# Nanobody variants against a Parcubacteria response regulator receiver protein

The starting design is a 118-residue nanobody (VHH) that sits on a largely helical face of its target, a response regulator receiver protein from the Parcubacteria group.

Target sequence: MRIVIVEDEIALVKVLGEKFKREGFDVSVATNGEDAVRVIRSQEPDLVLLDLILPKKDGFAVLSELAGKKATIPVVVLSNLGQAEDERKAKELGAVDYLVKTQHPINEVVEKVRGHLMSRSK

Starting design: EVQLVESGGGLVQPGGSLTLSCAASGFTFDIYVMAWYRQAPGKKRELVAAIYSDGSAYYMDSVKGRFTISRDNAKNSVYLQMNSLRAEDTAVYYCARMDDYGNLEGSWGQGTLVTVSS

Predicted starting complex, target first:
């Protein structure tokens, strides 16, 4: 299964991406919002793990653009933003889950992503 | 409450070695990815190395082969063995829980200063 990680912090991308690879995922990375849309289109991932705070195009704009295409790819938000308003907005724009970074160990993020992939049938 | 206490820093000559230690408390240590970061004067903190719960490790390119991160889950401790030290390794070194993601909440300890100088 293939995932795209959209995150601008290179060190975090490397550590998180390596964990997903060890768990058997193919991983592609985008480090800004403009690249995110392009990488998602070219790689056709089974799931997108998306940070909301990105250079060039923020994560809410990425969500909105993906919702406007006929893609049914699940998007899980992984973000420093812990307010209920941010979570509601992300889910309104089509995110299937919202994970606050400081509340979820990396192992738990991987398990939640796996759970969403297993439930992908609808 | 999460507490991380770094120690083992000091002044060394280029090519020298140091071992940094980090004592952790206030959380279930063995399920978390632990990391060493460093911050040189006037620069942003950067990830140096991370150690996953299974004991496997990640290193930034410039320290790979010279630094070794390890953990002792029985002692809630993380170590950084630094060999072949260079002037550019001069920084304050911080232990961190990687799941704090460079941290919104100020969970950083005081750090431990490493100075590499001839």
């Amino acid at each position: 299964m293939r995932i795209v990680i959209v995150e601008d912090e290179i060190a975090l991308v490397k550590v998180l991406g390596e964990k997903f690879k060890r768990e058997g995922f193919d991983v592609s990375v985008a480090t800004n919002g403009e690249d995110a849309v392009r990488v998602i289109r070219s790689q056709e991932p089974d799931l997108v793990l998306l940070d909301l705070i990105l250079p060039k195009k923020d994560g809410f704009a990425v969500l909105s653009e993906l919702a406007g295409k006929k893609a049914t790819i699940p998007v899980v938000v992984l973000s420093n933003l812990g307010q209920a308003e941010d979570e509601r907005k992300a889910k309104e724009l089509g995110a299937v889950d919202y994970l606050v970074k400081t509340q979820h160990p990396i192992n738990e993020v991987v398990e939640k992503v796996r759970g969403h992939l297993m439930s992908r049938s609808k | 409450e999460v507490q991380l206490v770094e120690s083992g820093g000091g002044l060394v000559q280029p090519g020298g070695s140091l071992t940094l230690s980090c004592a952790a408390s206030g959380f279930t240590f063995d399920i978390y990815v632990m990391a060493w970061y460093r911050q040189a004067p006037g620069k942003k903190r950067e990830l140096v190395a991370a150690i996953y719960s299974d004991g496997s490790a990640y290193y930034m390119d410039s320290v790979k082969g010279r630094f070794t991160i390890s953990r002792d889950n029985a002692k809630n401790s993380v170590y950084l063995q630094m060999n072949s030290l260079r002037a550019e390794d001069t920084a304050v070194y911080y232990c961190a829980r990687m799941d704090d993601y460079g941290n919104l909440e100020g969970s950083w300890g005081q750090g431990t200063l490493v100075t590499v100088s001839s």

The structures and effects on binding described here are computed predictions, not measurements. Numbering is sequential along each chain and follows no antibody scheme.

In the binder's CDR1, Y32 rests on target P105 and V33 on target I106. In CDR2, Y52 lies against target V15 and K19, Y58 meets target K14, and S53 and S56 hydrogen-bond to target N107 and R22, respectively. CDR3 sets M98 against target L12 and V15, and Y101 against target K101 and I106. Framework L47 contacts target A11.

All mutations are in the binder. Each mutant is built on and compared with the reference, the best design so far.

## 1. V33I+S56E

Predicted affinity is lower with V33I+S56E. In the reference, V33 contacts target I106 and S56 hydrogen-bonds to target R22, but the mutant cannot be placed reliably. Glutamate could in principle pair with arginine, yet both mutations add bulk, and either site may lack the room.

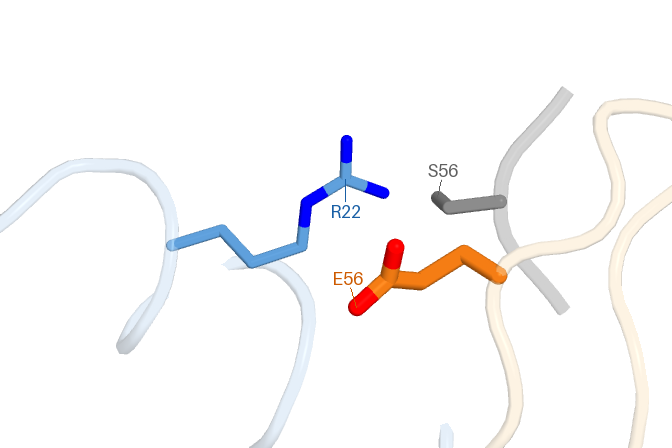
S56E beside target R22, with the old side chain in gray, the new one in orange and the target in blue. Throughout, dashed lines are the polar contacts of just the one model drawn; the text follows the consensus of the predictions, so the two can differ.

## 2. S53L+L104H

S53L+L104H is predicted to be deleterious. Leucine cannot reproduce the hydrogen bond from S53 to target N107, while binder L104 has no consistent partner to lose. The mutant's position is uncertain, and either mutation could be responsible.

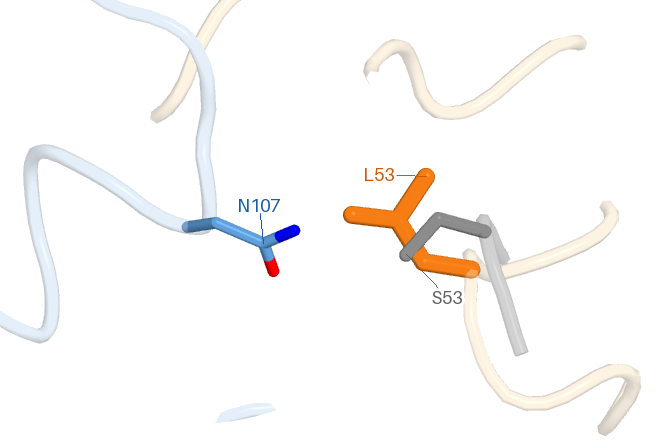
S53L near target N107, overlaid on the reference pose.

## 3. Y52F+L104P

Y52F+L104P lowers predicted affinity. Phenylalanine lacks the hydroxyl through which Y52 bonds to the backbone of target V15, and proline may distort CDR3. Both are plausible costs, but no dependable complex emerges to distinguish them.

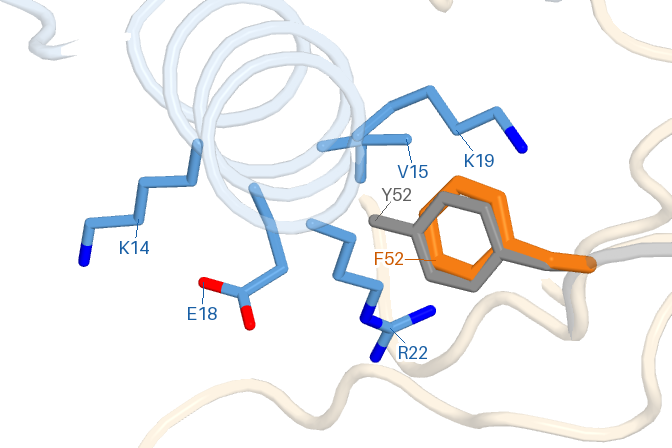
Y52F on the reference pose, near target V15, E18 and K19.

## 4. V33L

On its own, V33L is predicted to be deleterious. V33 rests against target I106, whereas the leucine mutant has no well-defined placement. Together with mutant 1, this suggests that the site suits a compact hydrophobic side chain.

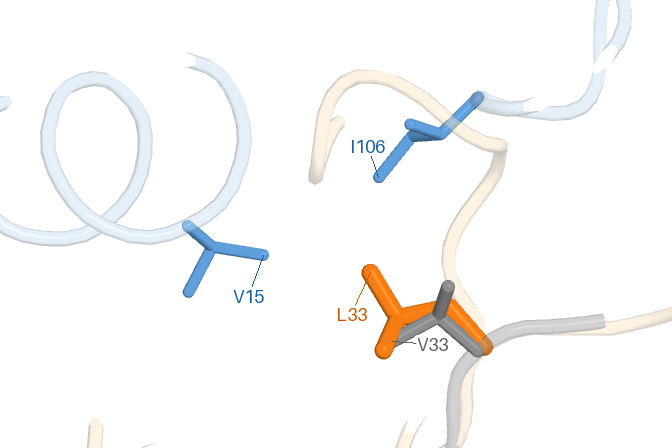
V33L with target V15 and I106, superposed on the reference pose.

## 5. L104A

With L104A, predicted affinity is lower. Binder L104 makes no lasting contact with the target and the mutant's docking is unresolved, so the contacts do not explain this result.

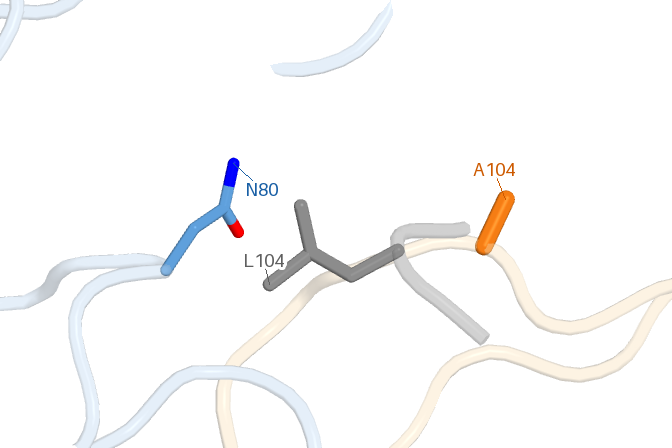
L104A near target N80, placed on the reference pose.

## 6. Y101G+L104G

Predicted affinity is much higher with Y101G+L104G, which becomes the reference. Binder Y101 lies against target K101 and I106 and hydrogen-bonds to the backbone of target H104, whereas G101 only grazes K101. Binder position 104 has no regular partner before or after. Elsewhere, framework M60 gains contact with target K14.

Removing two large side chains may let CDR3 relax and the whole binder seat better, despite the lost tyrosine contacts. Neither glycine is tested alone, so the gain belongs to the pair.

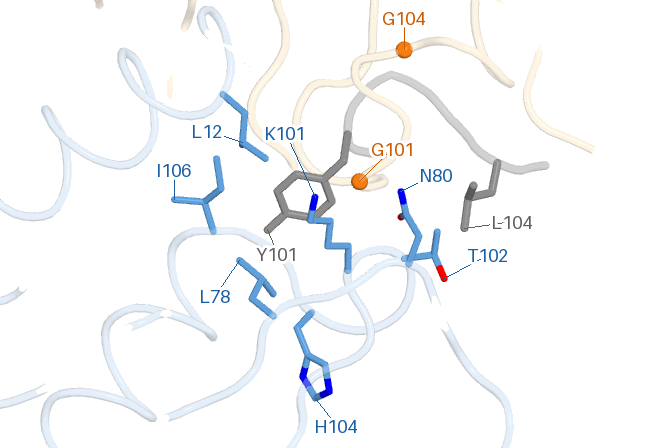
Y101G+L104G with target residues including K101, H104 and I106.

## 7. D100Y+G101S

D100Y+G101S is predicted to be neutral and is not carried forward. Binder D100 only brushes target K101 and T102, while Y100 nestles among target L12, L16, L78, K101, I106 and V109. S101 lightly touches target N80, K101 and T102, and binder Y58 adds contact with target V15. The contacts do not explain why this extra hydrophobic packing brings no net gain.

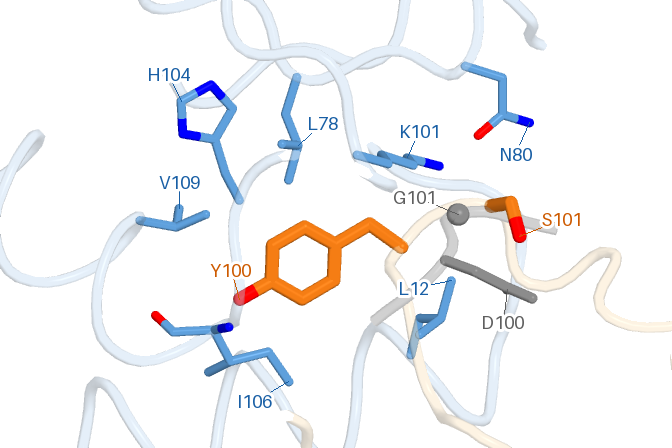
D100Y+G101S near target L12, L78, K101 and I106, with the reference binder overlaid on the new pose.

## 8. G101D

G101D sharply lowers predicted affinity. Binder G101 just reaches target K101, and the aspartate mutant cannot be positioned with confidence. In the reference pose, target L12 and L78 and the acidic E7 and D51 lie nearby, so a carboxylate may be both poorly solvated and repelled here.

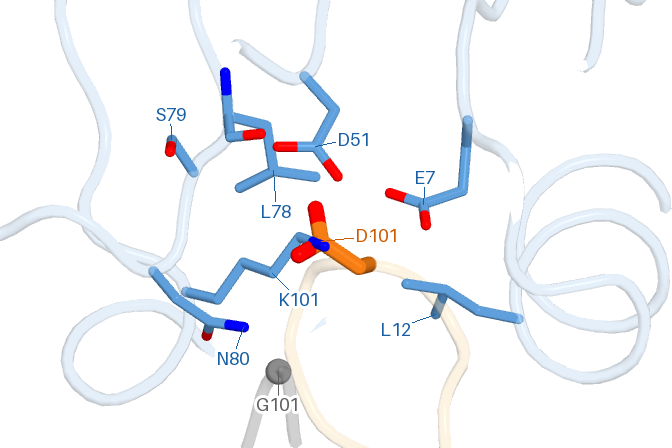
G101D on the reference pose, among target residues including E7, D51, L78 and K101.

## 9. S56W

S56W is predicted to be strongly deleterious. It removes the serine hydroxyl that bonds to target R22, and no clear binding mode remains. As glutamate here is also part of an unfavorable mutant, the site probably prefers a small polar residue.

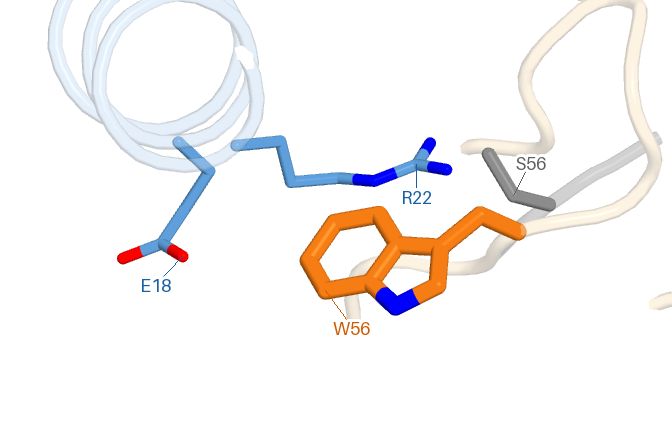
S56W beside target E18 and R22.

## 10. Y52E

Predicted affinity is far lower for Y52E. The tyrosine lays its ring against target V15 and K19 and bonds to the V15 backbone, while the mutant has no trustworthy placement. Glutamate offers neither the ring nor the hydrogen-bond donor, which probably outweighs any attraction to the lysine.

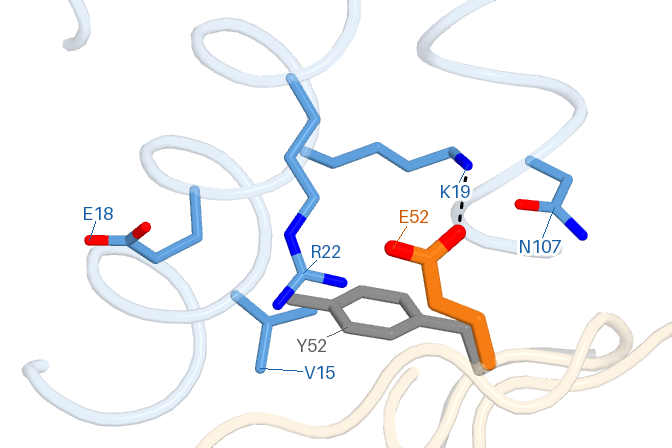
Y52E with target V15, E18, K19, R22 and N107.

## 11. D99E

D99E is predicted to be beneficial and joins the two glycines in the reference. Binder D99 makes only glancing contact with target K101, T102, H104 and I106. E99 settles against target P105 and I106 and hydrogen-bonds to the I106 backbone, while binder M98 gains contact with target L12 and I106. The charge is unchanged, so the likely advantage is reach: one more methylene brings the carboxylate to the backbone.

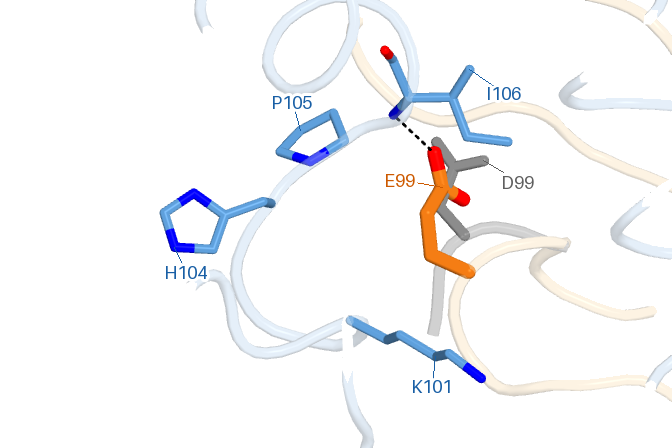
D99E beside target K101, H104, P105 and I106.

## 12. M98T

M98T gives much lower predicted affinity. M98 spans the hydrophobic patch formed by target A11, L12, V15 and I106. Threonine is shorter, branched and more polar, so it probably cannot cover this surface, although the mutant's own contacts are uncertain.

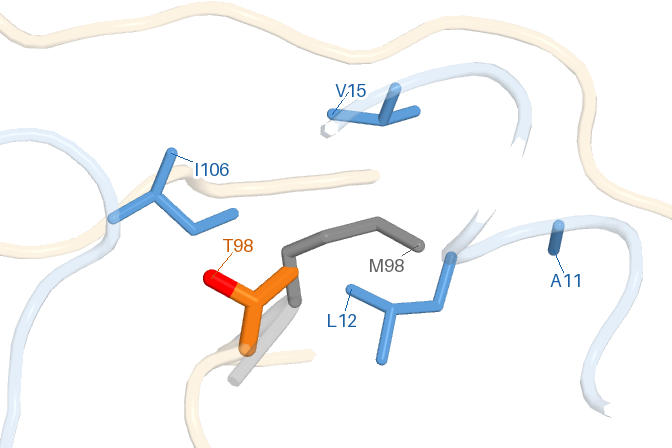
M98T overlaid on the reference pose, facing target A11, L12, V15 and I106.

## 13. Y58K+M98L

The Y58K+M98L pair is predicted to be highly deleterious. Lysine replaces a ring that lies against target K14 and E18, and leucine replaces the methionine on the hydrophobic patch. No reliable complex results. Leucine may lack methionine's reach, but the loss of Y58 could equally account for the drop.

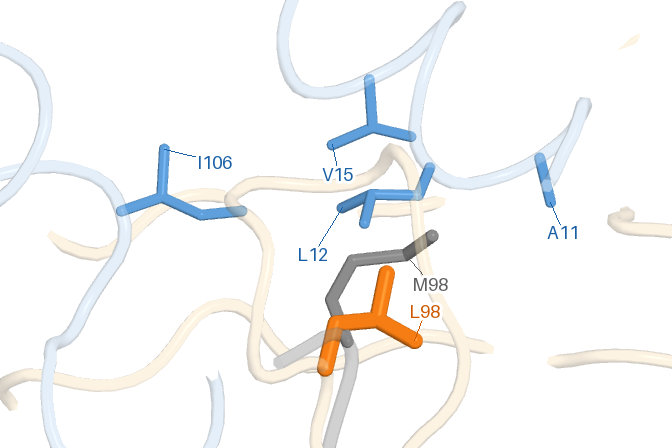
M98L on the reference pose, with target A11, L12, V15 and I106.

## 14. N103K

Predicted affinity is about the same with N103K, and the reference stays. Binder N103 skims target E9, and K103 finds no steady partner despite the acid nearby. This side chain appears peripheral to the interface.

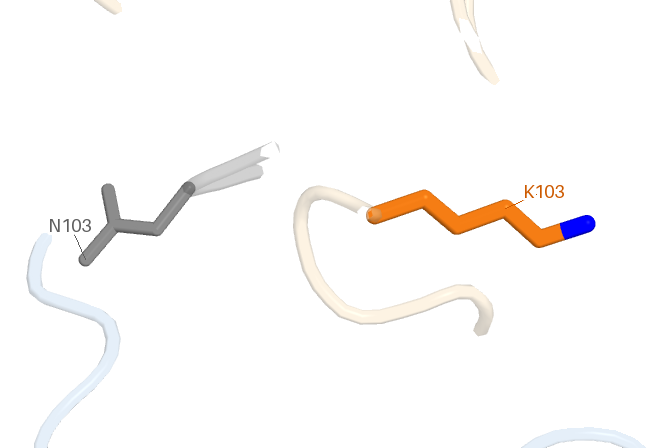
N103K with the reference binder overlaid on the new pose and no target residue close enough to draw.

## 15. G102V

G102V is predicted to be neutral and is not kept. Where the glycine makes slight contact with target E9, V102 presses against it and bonds to it through its own backbone. Binder Y32 also gains a hydrogen bond to the backbone of target T102, but M98 loses target I106. These changes may cancel.

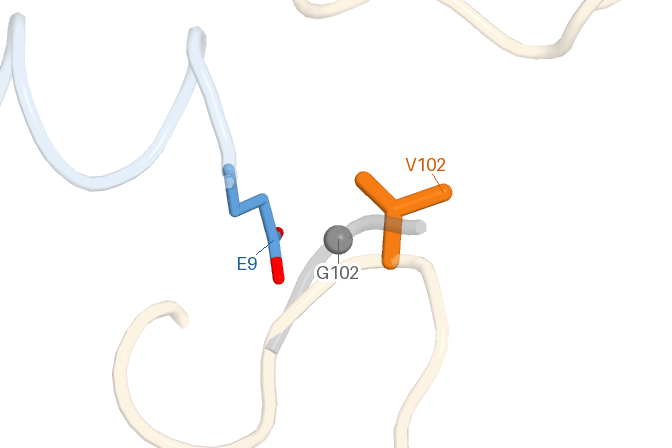
G102V next to target E9.

## 16. S53Y+Y58I

With S53Y+Y58I, predicted affinity is much lower. S53 only brushes target N107 in this reference, whereas Y53 rests on it and hydrogen-bonds to target K19. I58 keeps the tyrosine's contacts with target K14 and E18 and adds V15.

However, binder D54 loses its salt bridge to target K19, and binder Y37 and A50 lose target A11 and V15, respectively. The local gains seem to come at the expense of the wider fit, though neither mutation can be singled out.

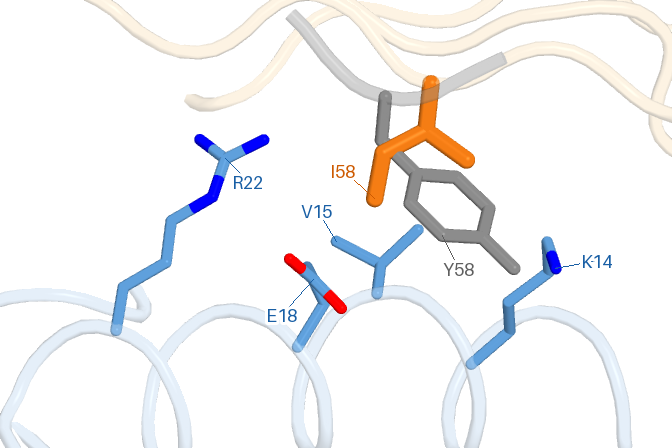
Y58I among target K14, V15, E18 and R22.

## 17. Y52F+A57T

Y52F+A57T is predicted to be strongly deleterious. In the reference, the Y52 hydroxyl bonds to the backbone of target V15, and the A57 backbone bonds to target R22. The mutant has no settled placement. Every tested replacement of Y52 removes that hydroxyl and appears in an unfavorable mutant, which suggests it matters, though threonine may also disturb CDR2.

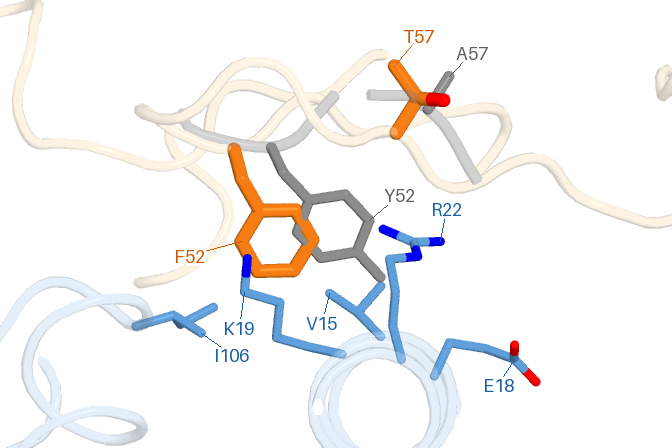
Y52F+A57T near target V15, K19 and R22.

## The final design and what the target wants

The best design overall is mutant 11, carrying D99E+Y101G+L104G. Its predicted affinity is much higher than that of the start, and its interface is modelled with moderate confidence.

Final design: EVQLVESGGGLVQPGGSLTLSCAASGFTFDIYVMAWYRQAPGKKRELVAAIYSDGSAYYMDSVKGRFTISRDNAKNSVYLQMNSLRAEDTAVYYCARMEDGGNGEGSWGQGTLVTVSS

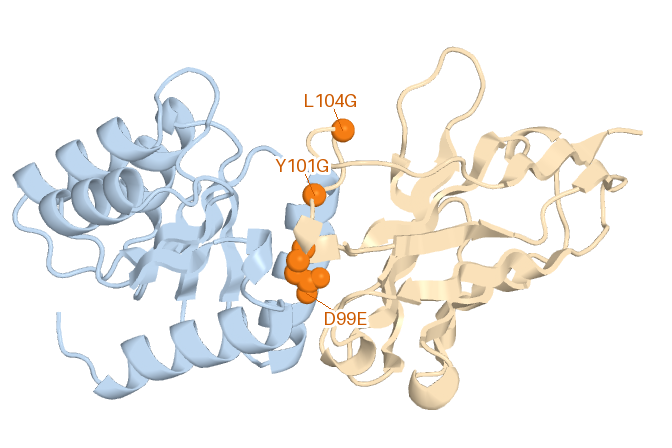
The final complex, with the target in pale blue, the binder in pale orange and the side chains that differ from the start as orange spheres.

The predictions favor a binder that covers target A11, L12, V15 and I106 with a long, flexible hydrophobic residue, M98, supported by compact V33 and A50 and by framework Y37 and L47. Binder I31 and Y32 cover target P105, and glutamate at binder position 99 reaches the backbone of target I106.

In CDR2, they favor Y52 with both ring and hydroxyl at target V15, acidic D54 opposite target K19, and small, polar S56 at target R22. Binder Y58 and M60 cover target K14, although Y58 is only ever changed alongside another residue.

In CDR3, glycines at binder positions 101 and 104 are favored as a pair, while 100, 102 and 103 tolerate the substitutions tried. The predictions argue against extra bulk at binder positions 33 and 56, aspartate at 101, a short polar residue at 98, and new local contacts that displace established ones.